# Mutations in a minibinder against a bacterial pyrophosphokinase

The site on bacterial 2-amino-4-hydroxy-6-hydroxymethyldihydropteridine pyrophosphokinase poses a problem of mixed chemistry. Its helices and loops place aliphatic side chains and a tyrosine beside charged groups, so a binder has to cover nonpolar surface while accommodating polar neighbours.

Target sequence: MPTAYINIGSNQGDRRANIARAVALIADTLNVKPQLSSAIESEPWGYNSDSPYLNIGLVFDTRLSPEALLDVLLSIERYISPASHRKPDGSYADRLIDIDLIAYGDTAIDMTLTPAGNSLTLPHPRMHLREFVLLPMLRLAPEWTHPVTGLTPADMLHQL

Starting minibinder, 64 residues: SERERARLGLRALLKLGLRIGLEKNPDPEEVLEEVIDELAEEHSKRSSFTKEEVKEMLREIIAQ

In silico complex, binder last:
Amino acid sequence: MPTAYINIGSNQGDRRANIARAVALIADTLNVKPQLSSAIESEPWGYNSDSPYLNIGLVFDTRLSPEALLDVLLSIERYISPASHRKPDGSYADRLIDIDLIAYGDTAIDMTLTPAGNSLTLPHPRMHLREFVLLPMLRLAPEWTHPVTGLTPADMLHQL
Amino acid sequence: SERERARLGLRALLKLGLRIGLEKNPDPEEVLEEVIDELAEEHSKRSSFTKEEVKEMLREIIAQ
Repeated sequence: MPTAYINIGSNQGDRRANIARAVALIADTLNVKPQLSSAIESEPWGYNSDSPYLNIGLVFDTRLSPEALLDVLLSIERYISPASHRKPDGSYADRLIDIDLIAYGDTAIDMTLTPAGNSLTLPHPRMHLREFVLLPMLRLAPEWTHPVTGLTPADMLHQL
Repeated sequence: SERERARLGLRALLKLGLRIGLEKNPDPEEVLEEVIDELAEEHSKRSSFTKEEVKEMLREIIAQ
């Protein structure tokens, strides 16, 4: 049964409560007992006066396909943080929660062309750039190796 | 099989959709009809199954 690696972040409202709600919904909806990392606080990515992020890592085993898992995760994200319009400057409004699928076992997927235009890329294409992803993953899965690059979370952290 | 994998995902999404829908509309028959239609529309866009095939899978999940 593949292990899913998830990162959950919040930079609005009661950040810990938002993350806890997402974890509870994931656990209940998927009937799993996830393992959690400690929380990581980070500065907002980019300059735009966003509030600081609080992030955690989350791991669990699942029989769901990566596509079905993503559907569930995105549905939970939208429920906690109802869809908002793009701001006039082309940026998205801040959300209460961000739920990212980082990895799925040792699977490499790049589904860029579906009839609906949806995409799924695993491992997450920007994970190697993100300390707030790599630190939780180092804690939860120090032996995991990126199926494309062969790098561990520790290797990717050293390259930052 | 592809159908069995789809059914696992649809079961999870149905559970979530019903939980969410009942928060706003206490009529379970209306909520269920709306969730089935919505899930079937979205899933058929991303799979080889038609909207009606997805609805049939959802009805099977409900009937068990």

All structures and effects on binding described here are computed rather than measured. Each mutant is built on and compared with the reference, the best design up to that point. Mutations always refer to the binder.

(1) With I20E, predicted affinity for the target worsens sharply. In the reference, I20 on the binder's first helix rests against target Y79, whereas the mutant cannot be placed reliably on the target. A likely cause is the cost of stripping water from a carboxylate beside an aromatic ring. The starting design remains the reference.

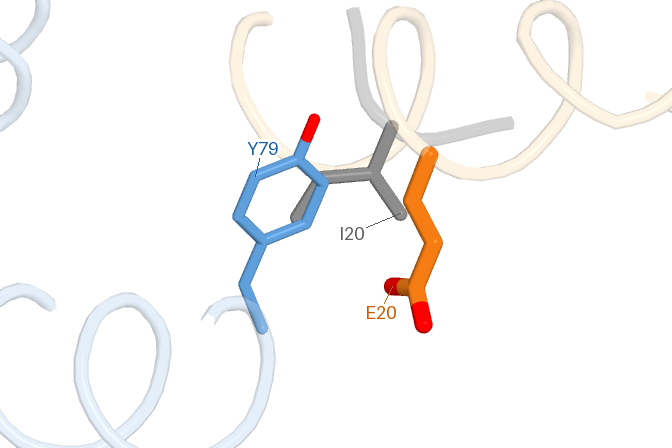
Close-up of I20E beside target Y79, with the old side chain in gray, the new one in orange and target residues in blue. The close-ups each come from a single predicted structure, whose polar contacts are dashed; the discussion ignores those that don't recur across predictions.

(2) For the E23F mutant, the modelled strength of binding shrinks. Binder E23, further along helix 1, both touches target Y79 and hydrogen-bonds to it. Phenylalanine cannot form that bond, which may explain the loss, although the mutant gives no dependable complex to inspect. E23 is retained.

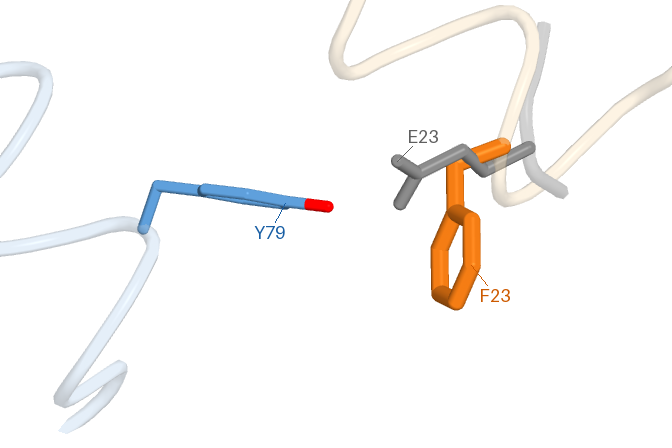
E23F is shown with target Y79.

(3) K15N is predicted to be an affinity-reducing change. Binder K15 in helix 1 lies along target D28 and donates a hydrogen bond to its backbone. The mutant's binding geometry is uncertain, but asparagine is uncharged and probably too short to do the same. The reference is unchanged.

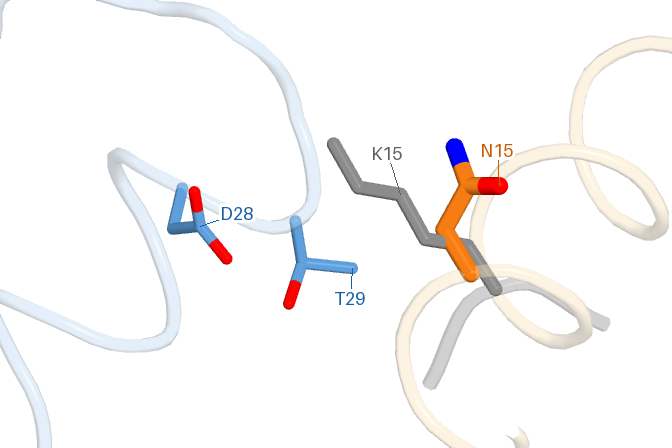
K15N is shown with target D28 and T29.

(4) As a result of R5Q+I20A, computed affinity increases greatly. Near the start of helix 1, R5 has no stable partner, while Q5 hydrogen-bonds to the backbone of target R63 and S65. The smaller A20 still touches target Y79. Binder A12 gains contact with target T29 and V72, and binder L16 with target Y79, although binder L13 leaves target D71. Removing a positive charge near target R63 may help, as may a closer seating of the helix over alanine, but the two effects cannot be separated. This mutant becomes the reference.

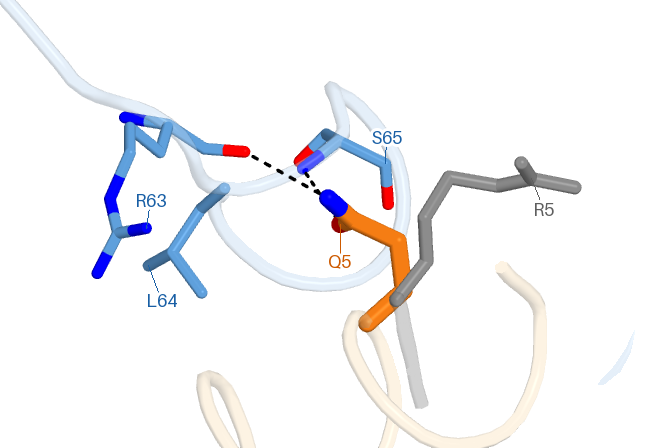
R5Q is shown with target R63, L64 and S65.

(5) When G9F+L16Q is introduced, the modelled complex is much weaker. In the reference's first helix, G9 just grazes target L64 and V72, and L16 sits against target S75, I76 and Y79. No reliable arrangement emerges for the mutant. Glutamine brings a polar amide to a largely nonpolar patch, and phenylalanine may crowd the interface, so either could be responsible. Neither is kept.

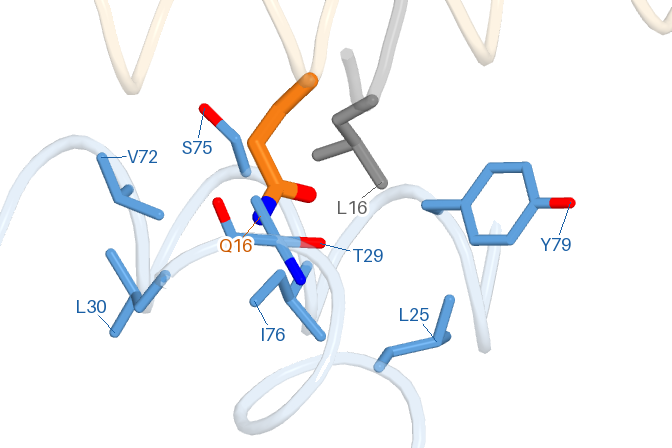
L16Q, laid onto the earlier design's pose, is shown with target residues including V72, S75, I76 and Y79.

(6) With L8W+R19W, predicted affinity worsens greatly. Both positions lie in helix 1. W8 touches target R63 as the leucine does. W19 retains the arginine's contact with target L25 but loses target Y79 and the salt bridge to target D28. Binder K15 also stops resting on that aspartate. A new salt bridge from binder E23 to target R21 apparently fails to compensate, and the pair is discarded.

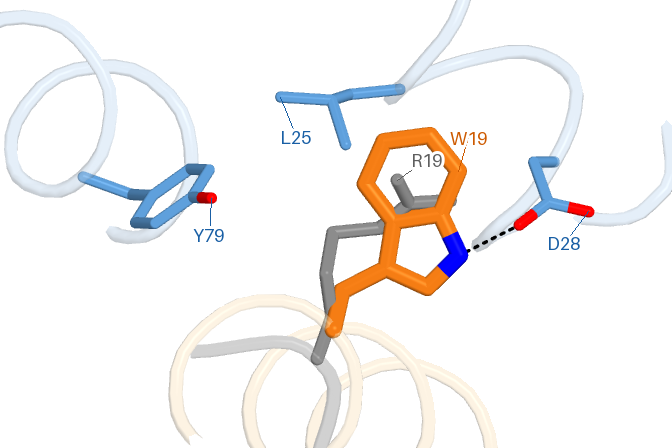
R19W is shown with target L25, D28 and Y79.

(7) For R19W alone, the computed strength of binding shrinks. Here tryptophan preserves the contacts with target L25 and Y79, but it cannot pair with target D28. Binder E23 no longer leans on target Y79, while binder Q5 gains contact with target L64. The arginine's charge thus seems to supply something that packing does not replace. The loss is milder than in mutant 6, suggesting that L8W adds a cost in that combination. R19 stays.

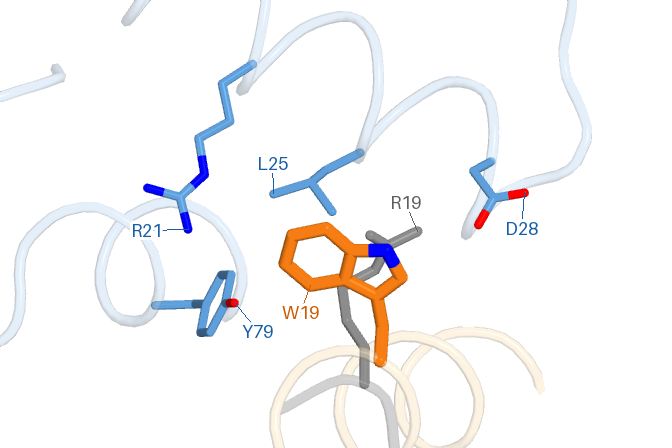
R19W is shown with target R21, L25, D28 and Y79.

(8) Q5N+I62A is predicted to be an affinity-enhancing change. The shorter N5 gives up the glutamine's hydrogen bonds to the backbone of target R63 and S65, and binder A12 and K15 lose contact with target T29. Binder position 62, in helix 3, has no lasting contact with the target before or after. These contacts do not explain the gain, and neither mutation can be credited alone. Both enter the reference.

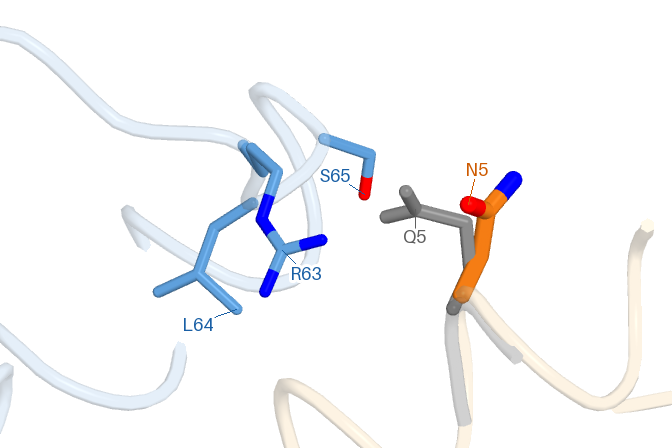
Q5N is shown with target R63, L64 and S65.

(9) When K15T+K45M is introduced, the predicted complex is far weaker. In the current reference, K15 engages target D28 through packing, a backbone hydrogen bond and a salt bridge, all of which T15 lacks. In helix 2, M45 loses the lysine's marginal contact with target P115. Binder L8, R19 and R46 also part from target R63, L25 and D71, respectively, while binder N5 picks up target R63 and binder L16 target T29. Neither mutation is carried forward.

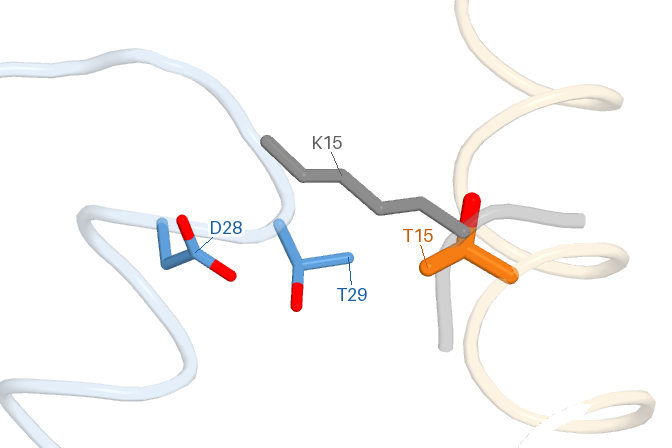
K15T is shown with target D28 and T29.

(10) As a result of K15A, computed affinity decreases steeply. Alanine makes none of the lysine's interactions with target D28, and no other contact changes. Losing this lysine is therefore enough for a large predicted penalty. Together with the asparagine and threonine mutants, this suggests that the position needs length and positive charge. K15 stays.

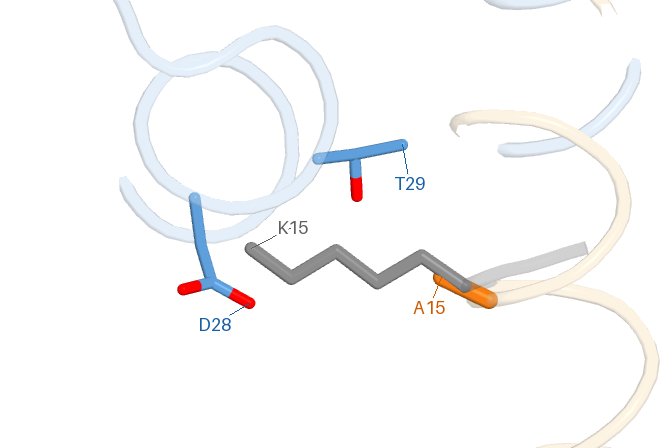
K15A is shown with target D28 and T29.

(11) With A12M+L13I, predicted affinity worsens. Both helix 1 residues initially touch target V72. M12 extends to target L30 and L64 as well, and I13 to target D71 and S75. However, binder K15 loses its hold on target D28, and binder R46 comes close to the like-charged target R78. The added bulk may shift the helix, trading favourable electrostatics for nonpolar contact. The reference stands.

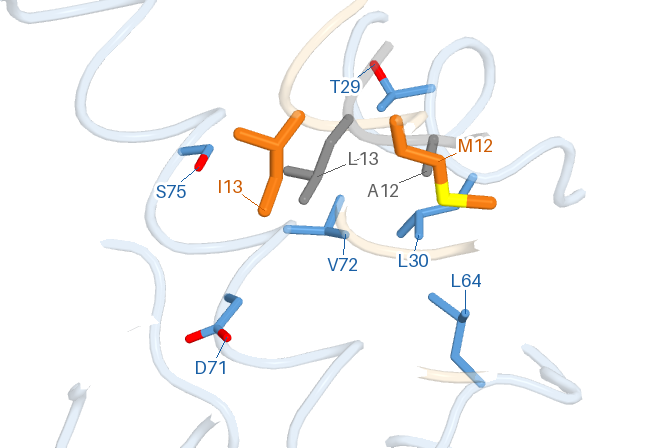
A12M+L13I is shown with target T29, L30, L64, D71, V72 and S75.

(12) For the A12Y+L16N mutant, the modelled strength of binding shrinks drastically. In the reference, A12 meets target V72 and L16 covers target S75, I76 and Y79, but the mutant has no well-defined position on the target. Tyrosine may be too large for the space at position 12, and asparagine, like glutamine earlier, may be too polar at position 16. Both mutations are dropped.

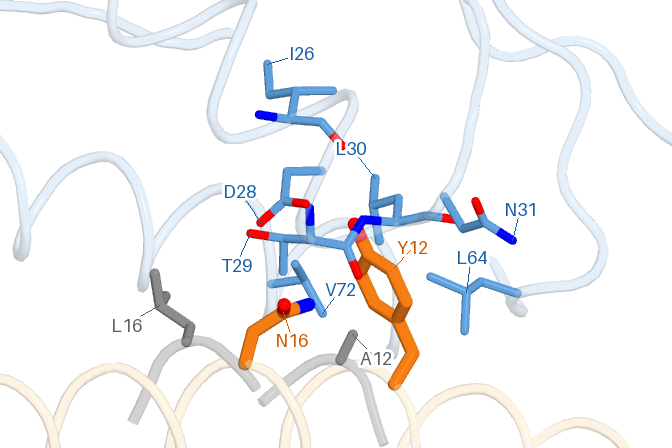
A12Y+L16N, laid onto the earlier design's pose, is shown with target residues including T29, L30, L64 and V72.

(13) E23Y+K45W is predicted to be a strongly affinity-reducing change. Y23 keeps neither the glutamate's hydrogen bond nor its packing with target Y79, and binder R19 also loses that ring. W45 forfeits only a glancing contact with target P115. Disruption around target Y79 agrees with the E23F result, although a contribution from K45W cannot be excluded. The reference is unchanged.

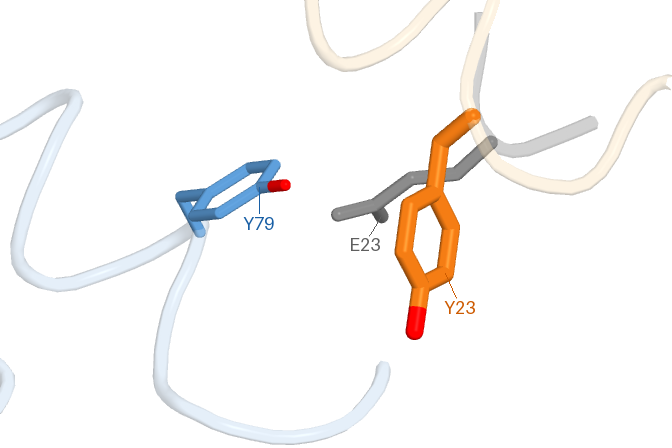
E23Y is shown with target Y79.

(14) As a result of G9K, computed affinity increases. Glycine only skims target L64, A68 and V72, whereas lysine lies against target A68 and D71 and forms a salt bridge with the latter. Nearby, binder E4 gains a salt bridge to target R63, and binder N5 hydrogen-bonds to the backbone and side chain of target S65. The flexible lysine plausibly secures this end of helix 1 by reaching across nonpolar surface to an acidic partner. This mutant becomes the reference.

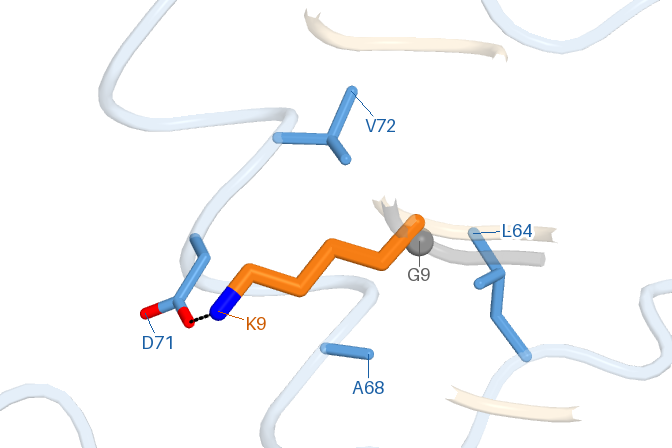
G9K is shown with target L64, A68, D71 and V72.

(15) When K9A+R46L is introduced, the modelled complex is much weaker. A9 loses the salt bridge to target D71 and merely brushes target L64, A68 and V72. The links from binder E4 and N5 to target R63 and S65 vanish too, consistent with their depending on K9. In helix 2, L46 loses the arginine's contacts with target P115 and A116, so both mutations may contribute. K9 and R46 are retained.

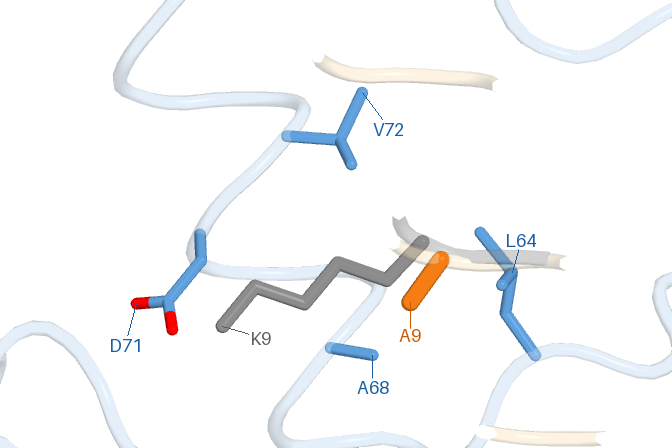
K9A is shown with target L64, A68, D71 and V72.

(16) With L16Y, predicted affinity worsens severely. Leucine fits against target S75, I76 and Y79 in the middle of the interface, and the tyrosine mutant yields no trustworthy complex. The larger, rigid ring and its hydroxyl probably suit this space poorly. Along with the glutamine and asparagine double mutants, this points to a preference for a medium-sized aliphatic side chain. L16 stays.

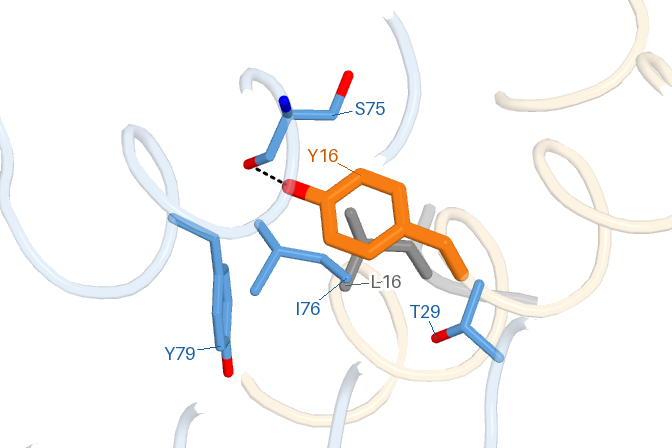
L16Y is shown with target T29, S75, I76 and Y79.

(17) For the L13H mutant, the computed strength of binding persists at about the same level. Histidine keeps the leucine's contact with target V72, adds target D71 and hydrogen-bonds to target S75. Meanwhile, binder R46 separates from target P115 and A116. The gains and losses may offset each other, and the reference keeps L13.

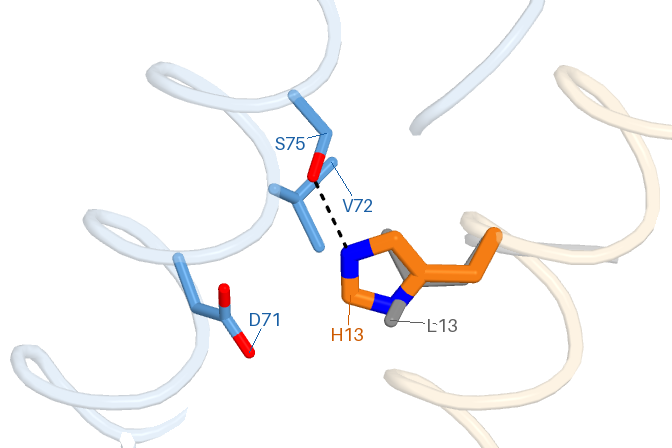
L13H is shown with target D71, V72 and S75.

The best design overall is mutant 14, which is predicted to bind far better than the start.

Final sequence: SERENARLKLRALLKLGLRAGLEKNPDPEEVLEEVIDELAEEHSKRSSFTKEEVKEMLREIAAQ

It differs from the starting design by R5N+G9K+I20A+I62A. Its interface is modelled with confidence and runs almost entirely along helix 1.

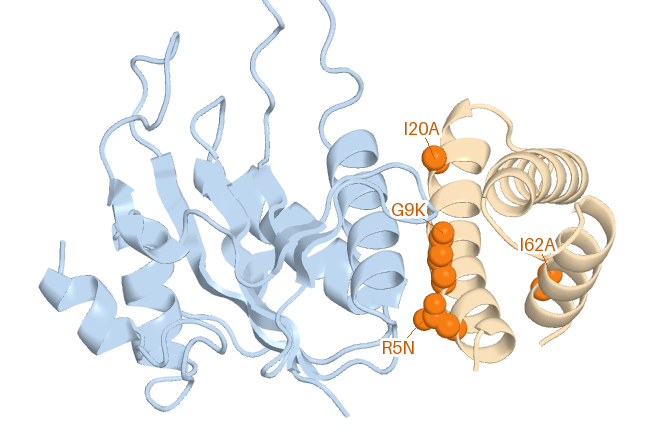
The whole final complex is shown with the target in pale blue, the binder in pale orange and the side chains that differ from the start as orange spheres.

Against this target, the predictions favor a helix with a compact nonpolar centre. Binder L16 covers target S75, I76 and Y79, a small A12 fits against target T29 and V72, and A20 meets target Y79. Binder position 13, beside target V72, accepts leucine or histidine.

Around that centre, the predictions favor polar side chains matched to specific partners. Long, positive K15 and R19 on the binder engage target D28, and binder K9 pairs with target D71. Binder E23 hydrogen-bonds to target Y79. At the loops, binder E4, N5 and L8 meet target R63 to S65, and binder R46 rests on target P115 and A116, although their individual contributions are untested.

The changes to avoid in the binder are a short, neutral residue at position 15, an aromatic ring at 16, 19 or 23, and glutamate at 20. Double mutants also argue, less directly, against polar amides at 16 and bulky residues at 8 or 12. Extra nonpolar contact is not expected to improve binding when it comes at the expense of the interactions with target D28.